# Nanobody mutations at the interface with an ABM domain-containing protein from Burkholderiales

Target sequence: MNITRINTFVAKDGMEKSLREFLVSIVPLVEQSQGCASCQLLQNQHKPNEFILIEAWDSVSAHKASLKNIPPEKFSVVAPMLANPPTGSYYAAQI

Starting nanobody, numbered sequentially along the chain: QVQLQESGGGLVQAGGSLRLSCAASGNSFVLYLIGWYRQAPGKEREFVAAIFISGYTFYADSVKGRFTISRDNAKNTVYLQMNSLKPEDTAVYYCASGFGTYWGQGTQVTVSS

Folding the sequences together gives this model.
Amino acid sequence: MNITRINTFVAKDGMEKSLREFLVSIVPLVEQSQGCASCQLLQNQHKPNEFILIEAWDSVSAHKASLKNIPPEKFSVVAPMLANPPTGSYYAAQI
Amino acid sequence: QVQLQESGGGLVQAGGSLRLSCAASGNSFVLYLIGWYRQAPGKEREFVAAIFISGYTFYADSVKGRFTISRDNAKNTVYLQMNSLKPEDTAVYYCASGFGTYWGQGTQVTVSS
């Protein structure tokens, strides 16, 4: 049973390009995680500082398990680029 | 296909300098983020520095002020200039893309006292 994880990232002014480059660089890592079926990076067309990662996972548990292996330097590198902490939620397909 | 090849390792006395090179080949996503990690005997691999295709850099606290990461996008090559080397910098140094999605084979750096 697949679940969708949607994560939202908002760049500080002037950090949009750096945040994009960071997110692009981690998409393959997310896609290779056990239980991940796909990962898509999107940018808001009217708010270029806003990005979404849309991830398909086998389960909520698979996504949560993937978080335990995040290298700590990923957080240190991205934190100066963000206007606020990232947010995210799980979504179940209705159709 | 992504390939990363390190070079420039060797033996150097404390206080000396070395420059490591990482030649990258593959599609354009390999080039967005390239970093250096190192692993000393009996220790876990640790992050050293990273550089994005835009030139943005980030350094581990232990190497700030001594190491400089740079890139030549025309040559698809990333450099790690290591100055004021200490015996504790002795390790195998690995080039990596995407925080470890792809790895090179490593180059030995040995700093003698």
């Amino acid at each position: 049973m697949n679940i969708t994880r949607i994560n939202t990232f908002v760049a500080k002014d002037g950090m949009e390009k750096s945040l994009r480059e960071f997110l692009v660089s981690i998409v393959p890592l997310v896609e290779q995680s056990q239980g991940c079926a796909s990962c898509q990076l999107l940018q808001n067309q009217h708010k270029p500082n806003e990005f979404i990662l849309i991830e398909a996972w086998d389960s909520v548990s698979a996504h949560k398990a993937s978080l335990k292996n995040i290298p700590p330097e990923k957080f240190s590198v991205v934190a100066p680029m963000l206007a606020n902490p990232p947010t995210g939620s799980y979504y179940a397909a209705q159709i | 296909q992504v390939q990363l090849q390190e070079s420039g390792g060797g033996l150097v006395q404390a206080g000396g300098s070395l420059r490591l090179s990482c030649a990258a080949s593959g599609n354009s996503f390999v080039l967005y983020l390239i970093g250096w990690y190192r692993q000393a005997p009996g220790k876990e691999r640790e992050f050293v520095a990273a550089i994005f295709i835009s030139g943005y850099t980030f350094y581990a606290d232990s190497v700030k002020g001594r190491f400089t990461i740079s890139r030549d996008n025309a040559k698809n090559t990333v450099y790690l200039q290591m100055n004021s080397l200490k015996p504790e910098d002795t390790a195998v140094y690995y080039c990596a893309s995407g925080f470890g999605t792809y790895w090179g084979q490593g180059t030995q750096v040995t700093v003698s006292s």

Every structure and binding outcome below came from computational prediction, and none was measured.

## Contacts across the three CDRs

F52R replaced a CDR2 phenylalanine that lay against target Glu21, Phe22, Val77 and Met81. For this variant, the interface was predicted to bind worse, and the starting design remained the incumbent. No reliable pose emerged. Arginine could in principle pair with target Glu21, but its charge probably suited the otherwise nonpolar patch poorly.

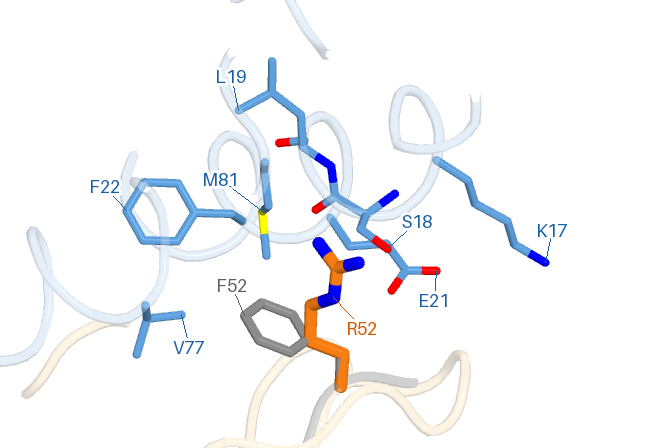
F52R overlaid on the earlier pose near target Glu21, Phe22, Val77 and Met81, with the old side chain gray, the new one orange and target residues blue. Here and below, any dashes link polar atoms that lie close in one sampled model; the text follows the consensus of the predictions, so the two can differ.

Y102F removed the hydroxyl from a CDR3 tyrosine that only grazed target Gln32. In the model, it appeared to leave the binder worse at binding. The complex could not be placed with confidence. The hydroxyl may have offered a polar partner to the glutamine, although so faint a contact explained little.

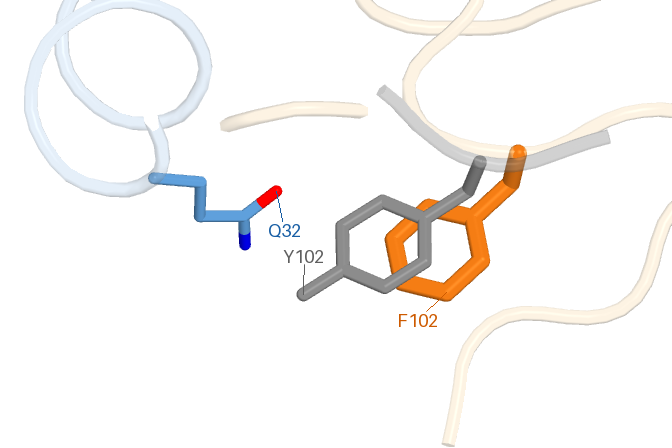
Y102F beside target Gln32.

L33K, in CDR1, changed a leucine resting on target Ser25. Predicted binding was diminished, and the binding geometry became uncertain. Partly burying a charge with no acidic partner was a plausible cause.

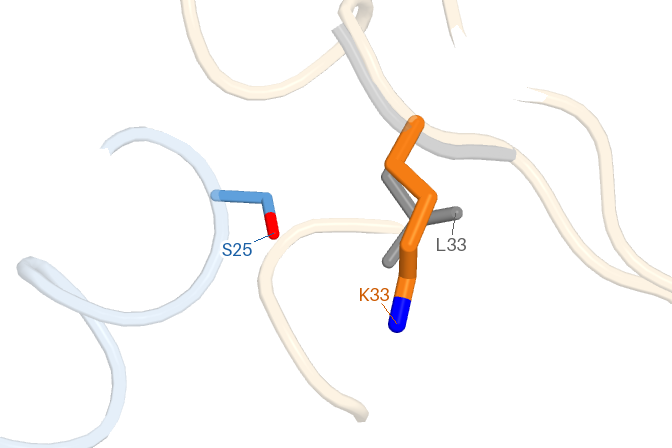
L33K overlaid on the earlier pose, beside target Ser25.

## CDR1 and CDR2 along the helix bearing target Glu21

I53F enlarged a CDR2 residue that leaned on target Glu21. The modelled association seemed to improve, and the variant became the incumbent. Phe53 formed a backbone hydrogen bond to target Glu21, while binder Ser54 gained contact with target Lys17 and a hydrogen bond to target Ser18. The benefit therefore seemed to come from a better-seated loop more than from the ring's own contacts.

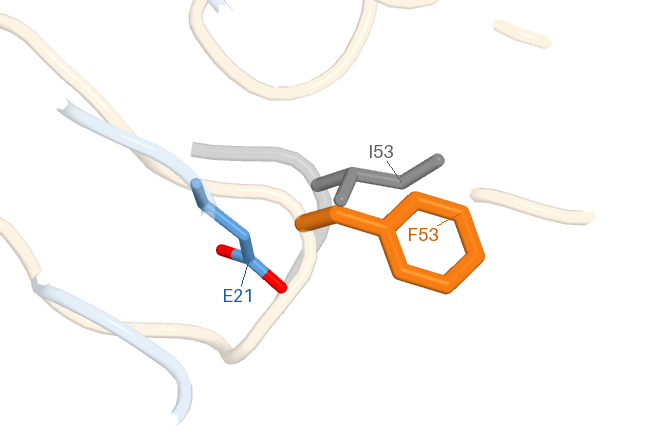
I53F beside target Glu21.

F52Y added a hydroxyl to the ring facing target Glu21, Phe22, Val77 and Met81. Benchmarked against the incumbent, it ranked far lower for predicted binding and yielded no dependable pose. As with arginine, the site seemed to reject a longer side chain with a polar tip.

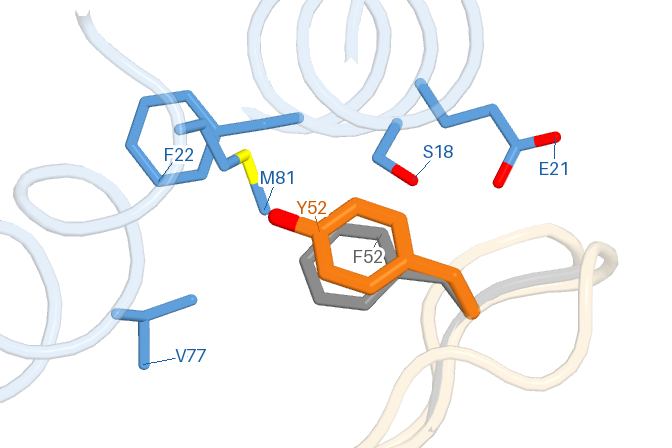
F52Y overlaid on the earlier pose, near target Glu21, Phe22, Val77 and Met81.

Y32A removed the CDR1 ring that covered target Glu21 and Val24. The predicted affinity fell sharply. The model settled on no clear arrangement, suggesting that a methyl group could not replace the tyrosine's broad contact with the helix.

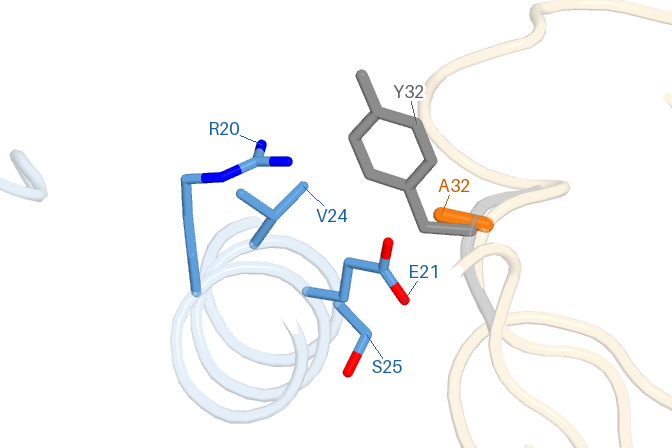
Y32A near target Glu21 and Val24.

F52L put a smaller aliphatic side chain in place of the ring contacting target Glu21, Phe22, Val77 and Met81. The resulting interface was predicted to bind better, and the mutation was carried forward with I53F. Leu52 sat against target Ser18 and Glu21. Binder Leu33 shifted from target Ser25 to Phe22, and binder Ser54 lost its hydrogen bond to target Ser18. A compact nonpolar residue may have let the loops settle more comfortably, even though it gave up some contacts.

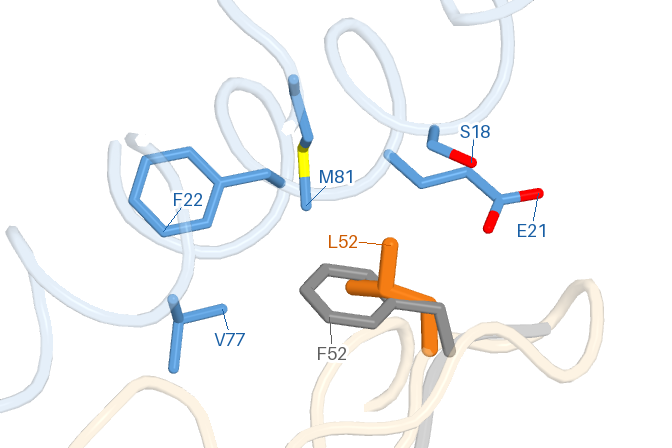
F52L among target Ser18, Glu21, Phe22, Val77 and Met81.

F53Y added a hydroxyl to Phe53, which in this incumbent only brushed target Glu21. The binder appeared no better or worse at binding in the model, so phenylalanine stayed. Tyr53 made a backbone hydrogen bond to target Glu21, an interaction that did not require the hydroxyl.

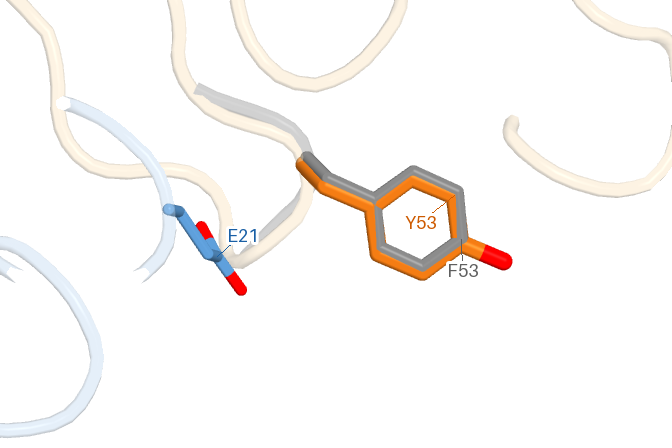
F53Y beside target Glu21.

Y32P substituted proline for the tyrosine lying over target Glu21 and Val24. Computed binding was greatly diminished. Pro32 still touched both residues, but binder Phe29, Val30 and Leu33 lost their respective contacts with target Val24, Pro28 and Phe22. Proline probably distorted CDR1, and like alanine it lacked the large ring that may have supported the loop.

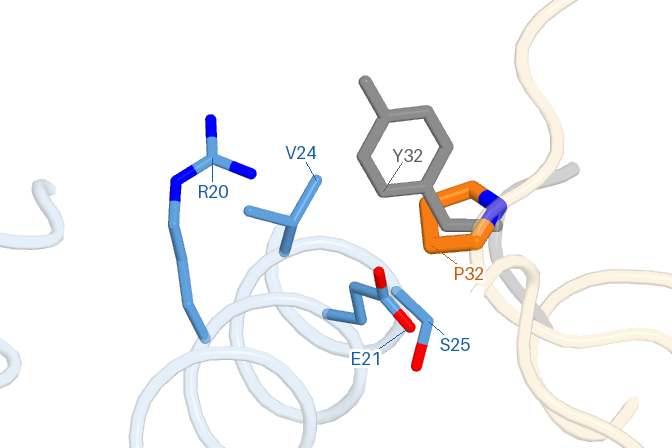
Y32P near target Glu21 and Val24.

L52P replaced the leucine adjoining target Ser18 and Glu21. The predicted association deteriorated severely, leaving no trustworthy pose. Nonpolar character alone was evidently insufficient, perhaps because proline shortened the side chain and constrained the CDR2 backbone.

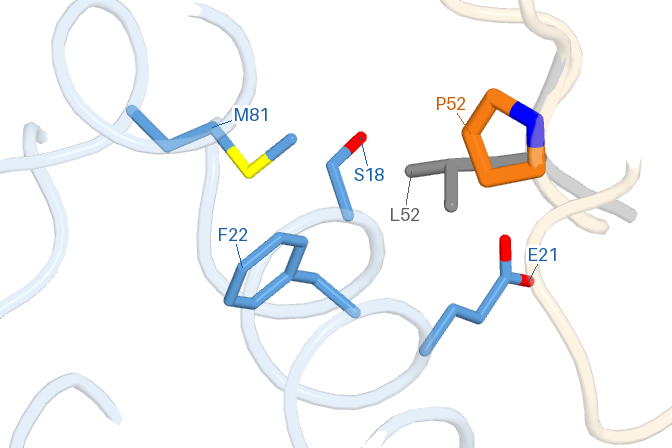
L52P overlaid on the earlier pose, near target Ser18, Glu21 and Phe22.

Y56M exchanged a CDR2 tyrosine touching target Met15 and Met81 for a flexible chain. It ranked about equally with the incumbent for predicted binding and was not kept. Met56 retained only target Met15, and binder Leu33 lost contact with target Phe22. These losses had little apparent cost, suggesting that position 56 did not need a ring.

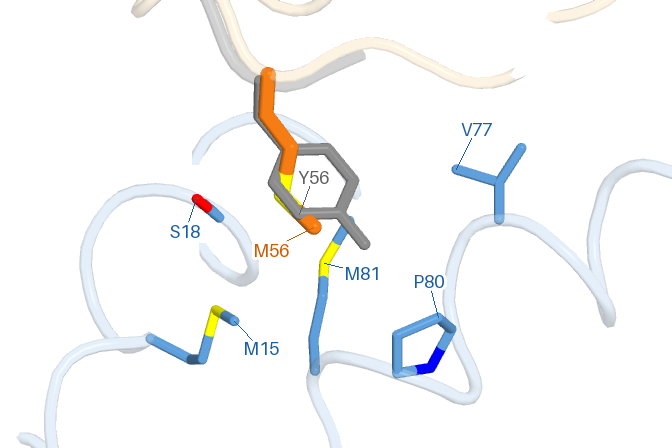
Y56M near target Met15 and Met81.

## CDR3 and the rim of the interface

G100R introduced a long, basic side chain at a CDR3 position with no stable target contact. The predicted affinity rose, and this variant became the incumbent. Arg100 lay against target Pro71 and formed a salt bridge with target Glu73. In CDR1, binder Phe29, Val30 and Tyr32 gained contacts with target Pro28, Leu29 and Ser25, respectively, while binder Phe99 lost target Ile26 and Val77. Charge complementarity was the likely benefit, possibly helped by this repositioning.

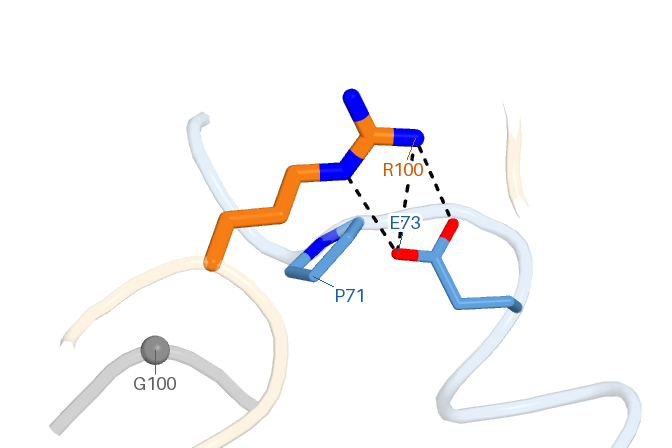
G100R beside target Pro71 and Glu73.

F53Y was tested again on the new incumbent, in which Phe53 made a backbone hydrogen bond to target Glu21. The interface was predicted to bind no differently, and phenylalanine was retained. Tyr53 preserved the bond, again implying that the hydroxyl added little.

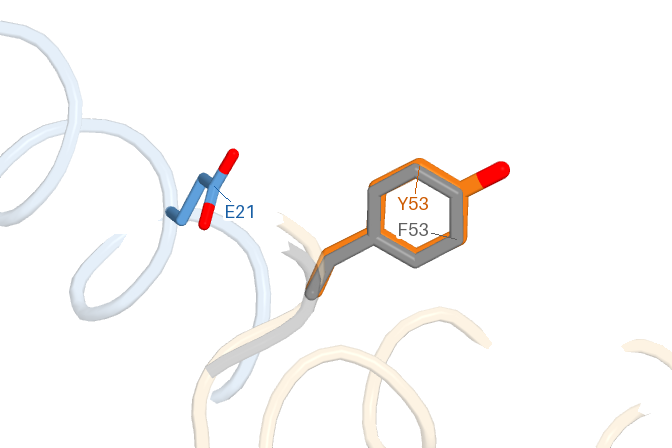
F53Y in the Arg100 background, beside target Glu21.

F29M replaced the CDR1 ring resting on target Val24 and Pro28. In the model, it left binding essentially unchanged and was not adopted. Met29 kept both contacts and also reached target Val27. This nonpolar patch seemed to accept either hydrophobic side chain.

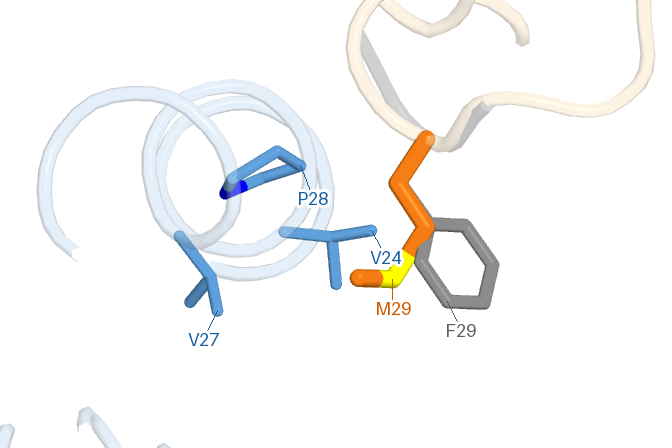
F29M against target Val24, Val27 and Pro28.

G98W placed a bulky indole at a CDR3 glycine that made only marginal contact with target Leu29. Predicted binding was strongly diminished, and no well-defined complex was obtained. Tryptophan may have crowded the interface, or the loop may have needed a backbone conformation that glycine allows.

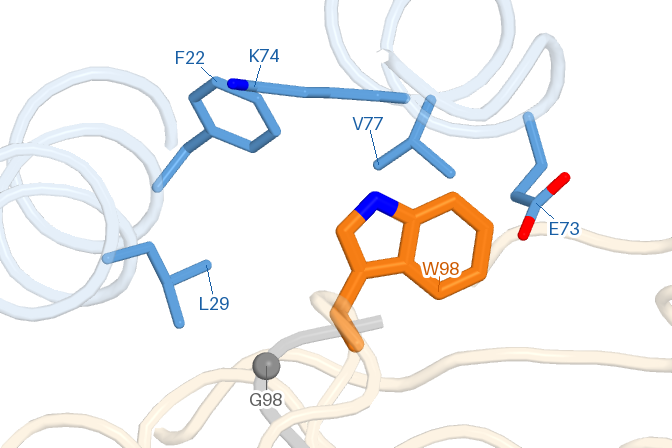
G98W overlaid on the earlier pose, near target Phe22, Leu29, Glu73, Lys74 and Val77.

R100D reversed the charge of the residue that contacted target Pro71 and paired with target Glu73. The modelled association seemed to deteriorate, so arginine stayed. Asp100 lost the salt bridge and only skimmed target Leu29 and Pro71. Together with G100R, this supported a preference for a long, positive side chain near the glutamate.

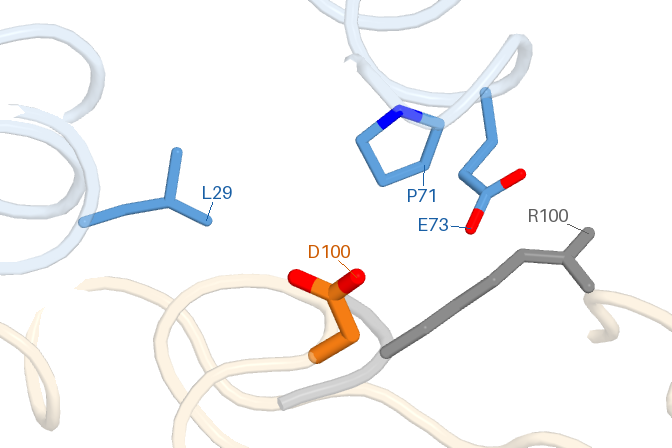
R100D near target Leu29, Pro71 and Glu73.

Y56W enlarged the CDR2 ring that now touched target Met15, Ser18 and Met81. It ranked level with the incumbent for predicted binding and was not carried forward. Trp56 kept those contacts and added target Val77 and Pro80. As with methionine, a changed footprint made little difference, suggesting a permissive position.

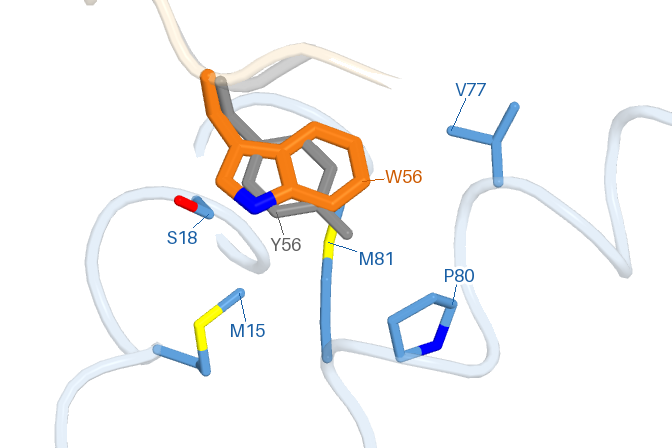
Y56W among target Met15, Ser18, Val77, Pro80 and Met81.

F58Y added a hydroxyl to the CDR2 ring lying on target Ser76, Val77 and Pro80. The predicted affinity stayed where it was, and the incumbent stood. Tyr58 made the same contacts, so the ring probably supplied the interaction while the hydroxyl was merely tolerated.

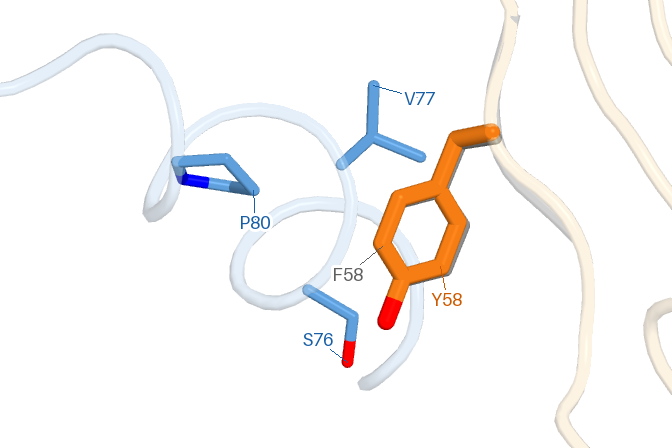
F58Y against target Ser76, Val77 and Pro80.

## The complete interface

The best design combined I53F, F52L and G100R. It was predicted to bind far better than the starting nanobody, with a confidently modelled interface.

Final sequence: QVQLQESGGGLVQAGGSLRLSCAASGNSFVLYLIGWYRQAPGKEREFVAAILFSGYTFYADSVKGRFTISRDNAKNTVYLQMNSLKPEDTAVYYCASGFRTYWGQGTQVTVSS

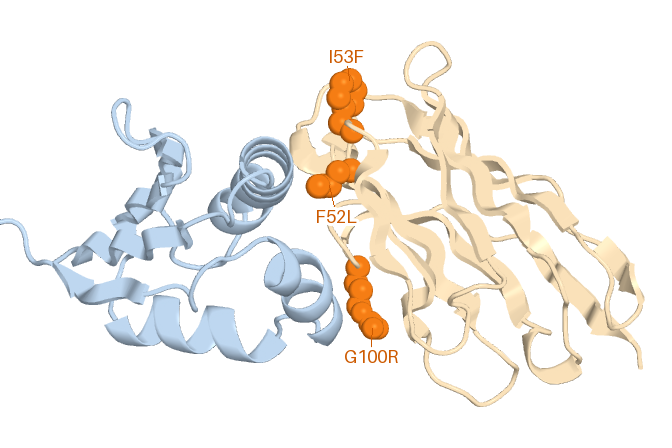
The final complex, with the target pale blue, the binder pale orange and the side chains that differ from the start shown as orange spheres.

The predictions favored nonpolar coverage of the target's helices, anchored by polar contacts to its Glu21 and Glu73. Along the Glu21 helix, the preferred binder residues were tyrosine at 32, leucine at 33, a compact leucine at 52 beside target Phe22, and phenylalanine or tyrosine at 53. The backbone of residue 53 joined binder Ser54 in hydrogen bonding to target Glu21. At target Glu73, arginine was favored at binder position 100. Binder Tyr37, Phe47 and Phe99 also contacted that glutamate, though none was varied. Tyrosine was preferred to phenylalanine at 102, where it hydrogen bonded to target Gln32 in the final model.

Binder positions 29, 56 and 58 accepted the other large hydrophobic or aromatic residues tried, without predicted gain. The predictions disfavored arginine or tyrosine at 52, lysine at 33, aspartate at 100, alanine at 32, proline at 32 or 52, and tryptophan in place of Gly98.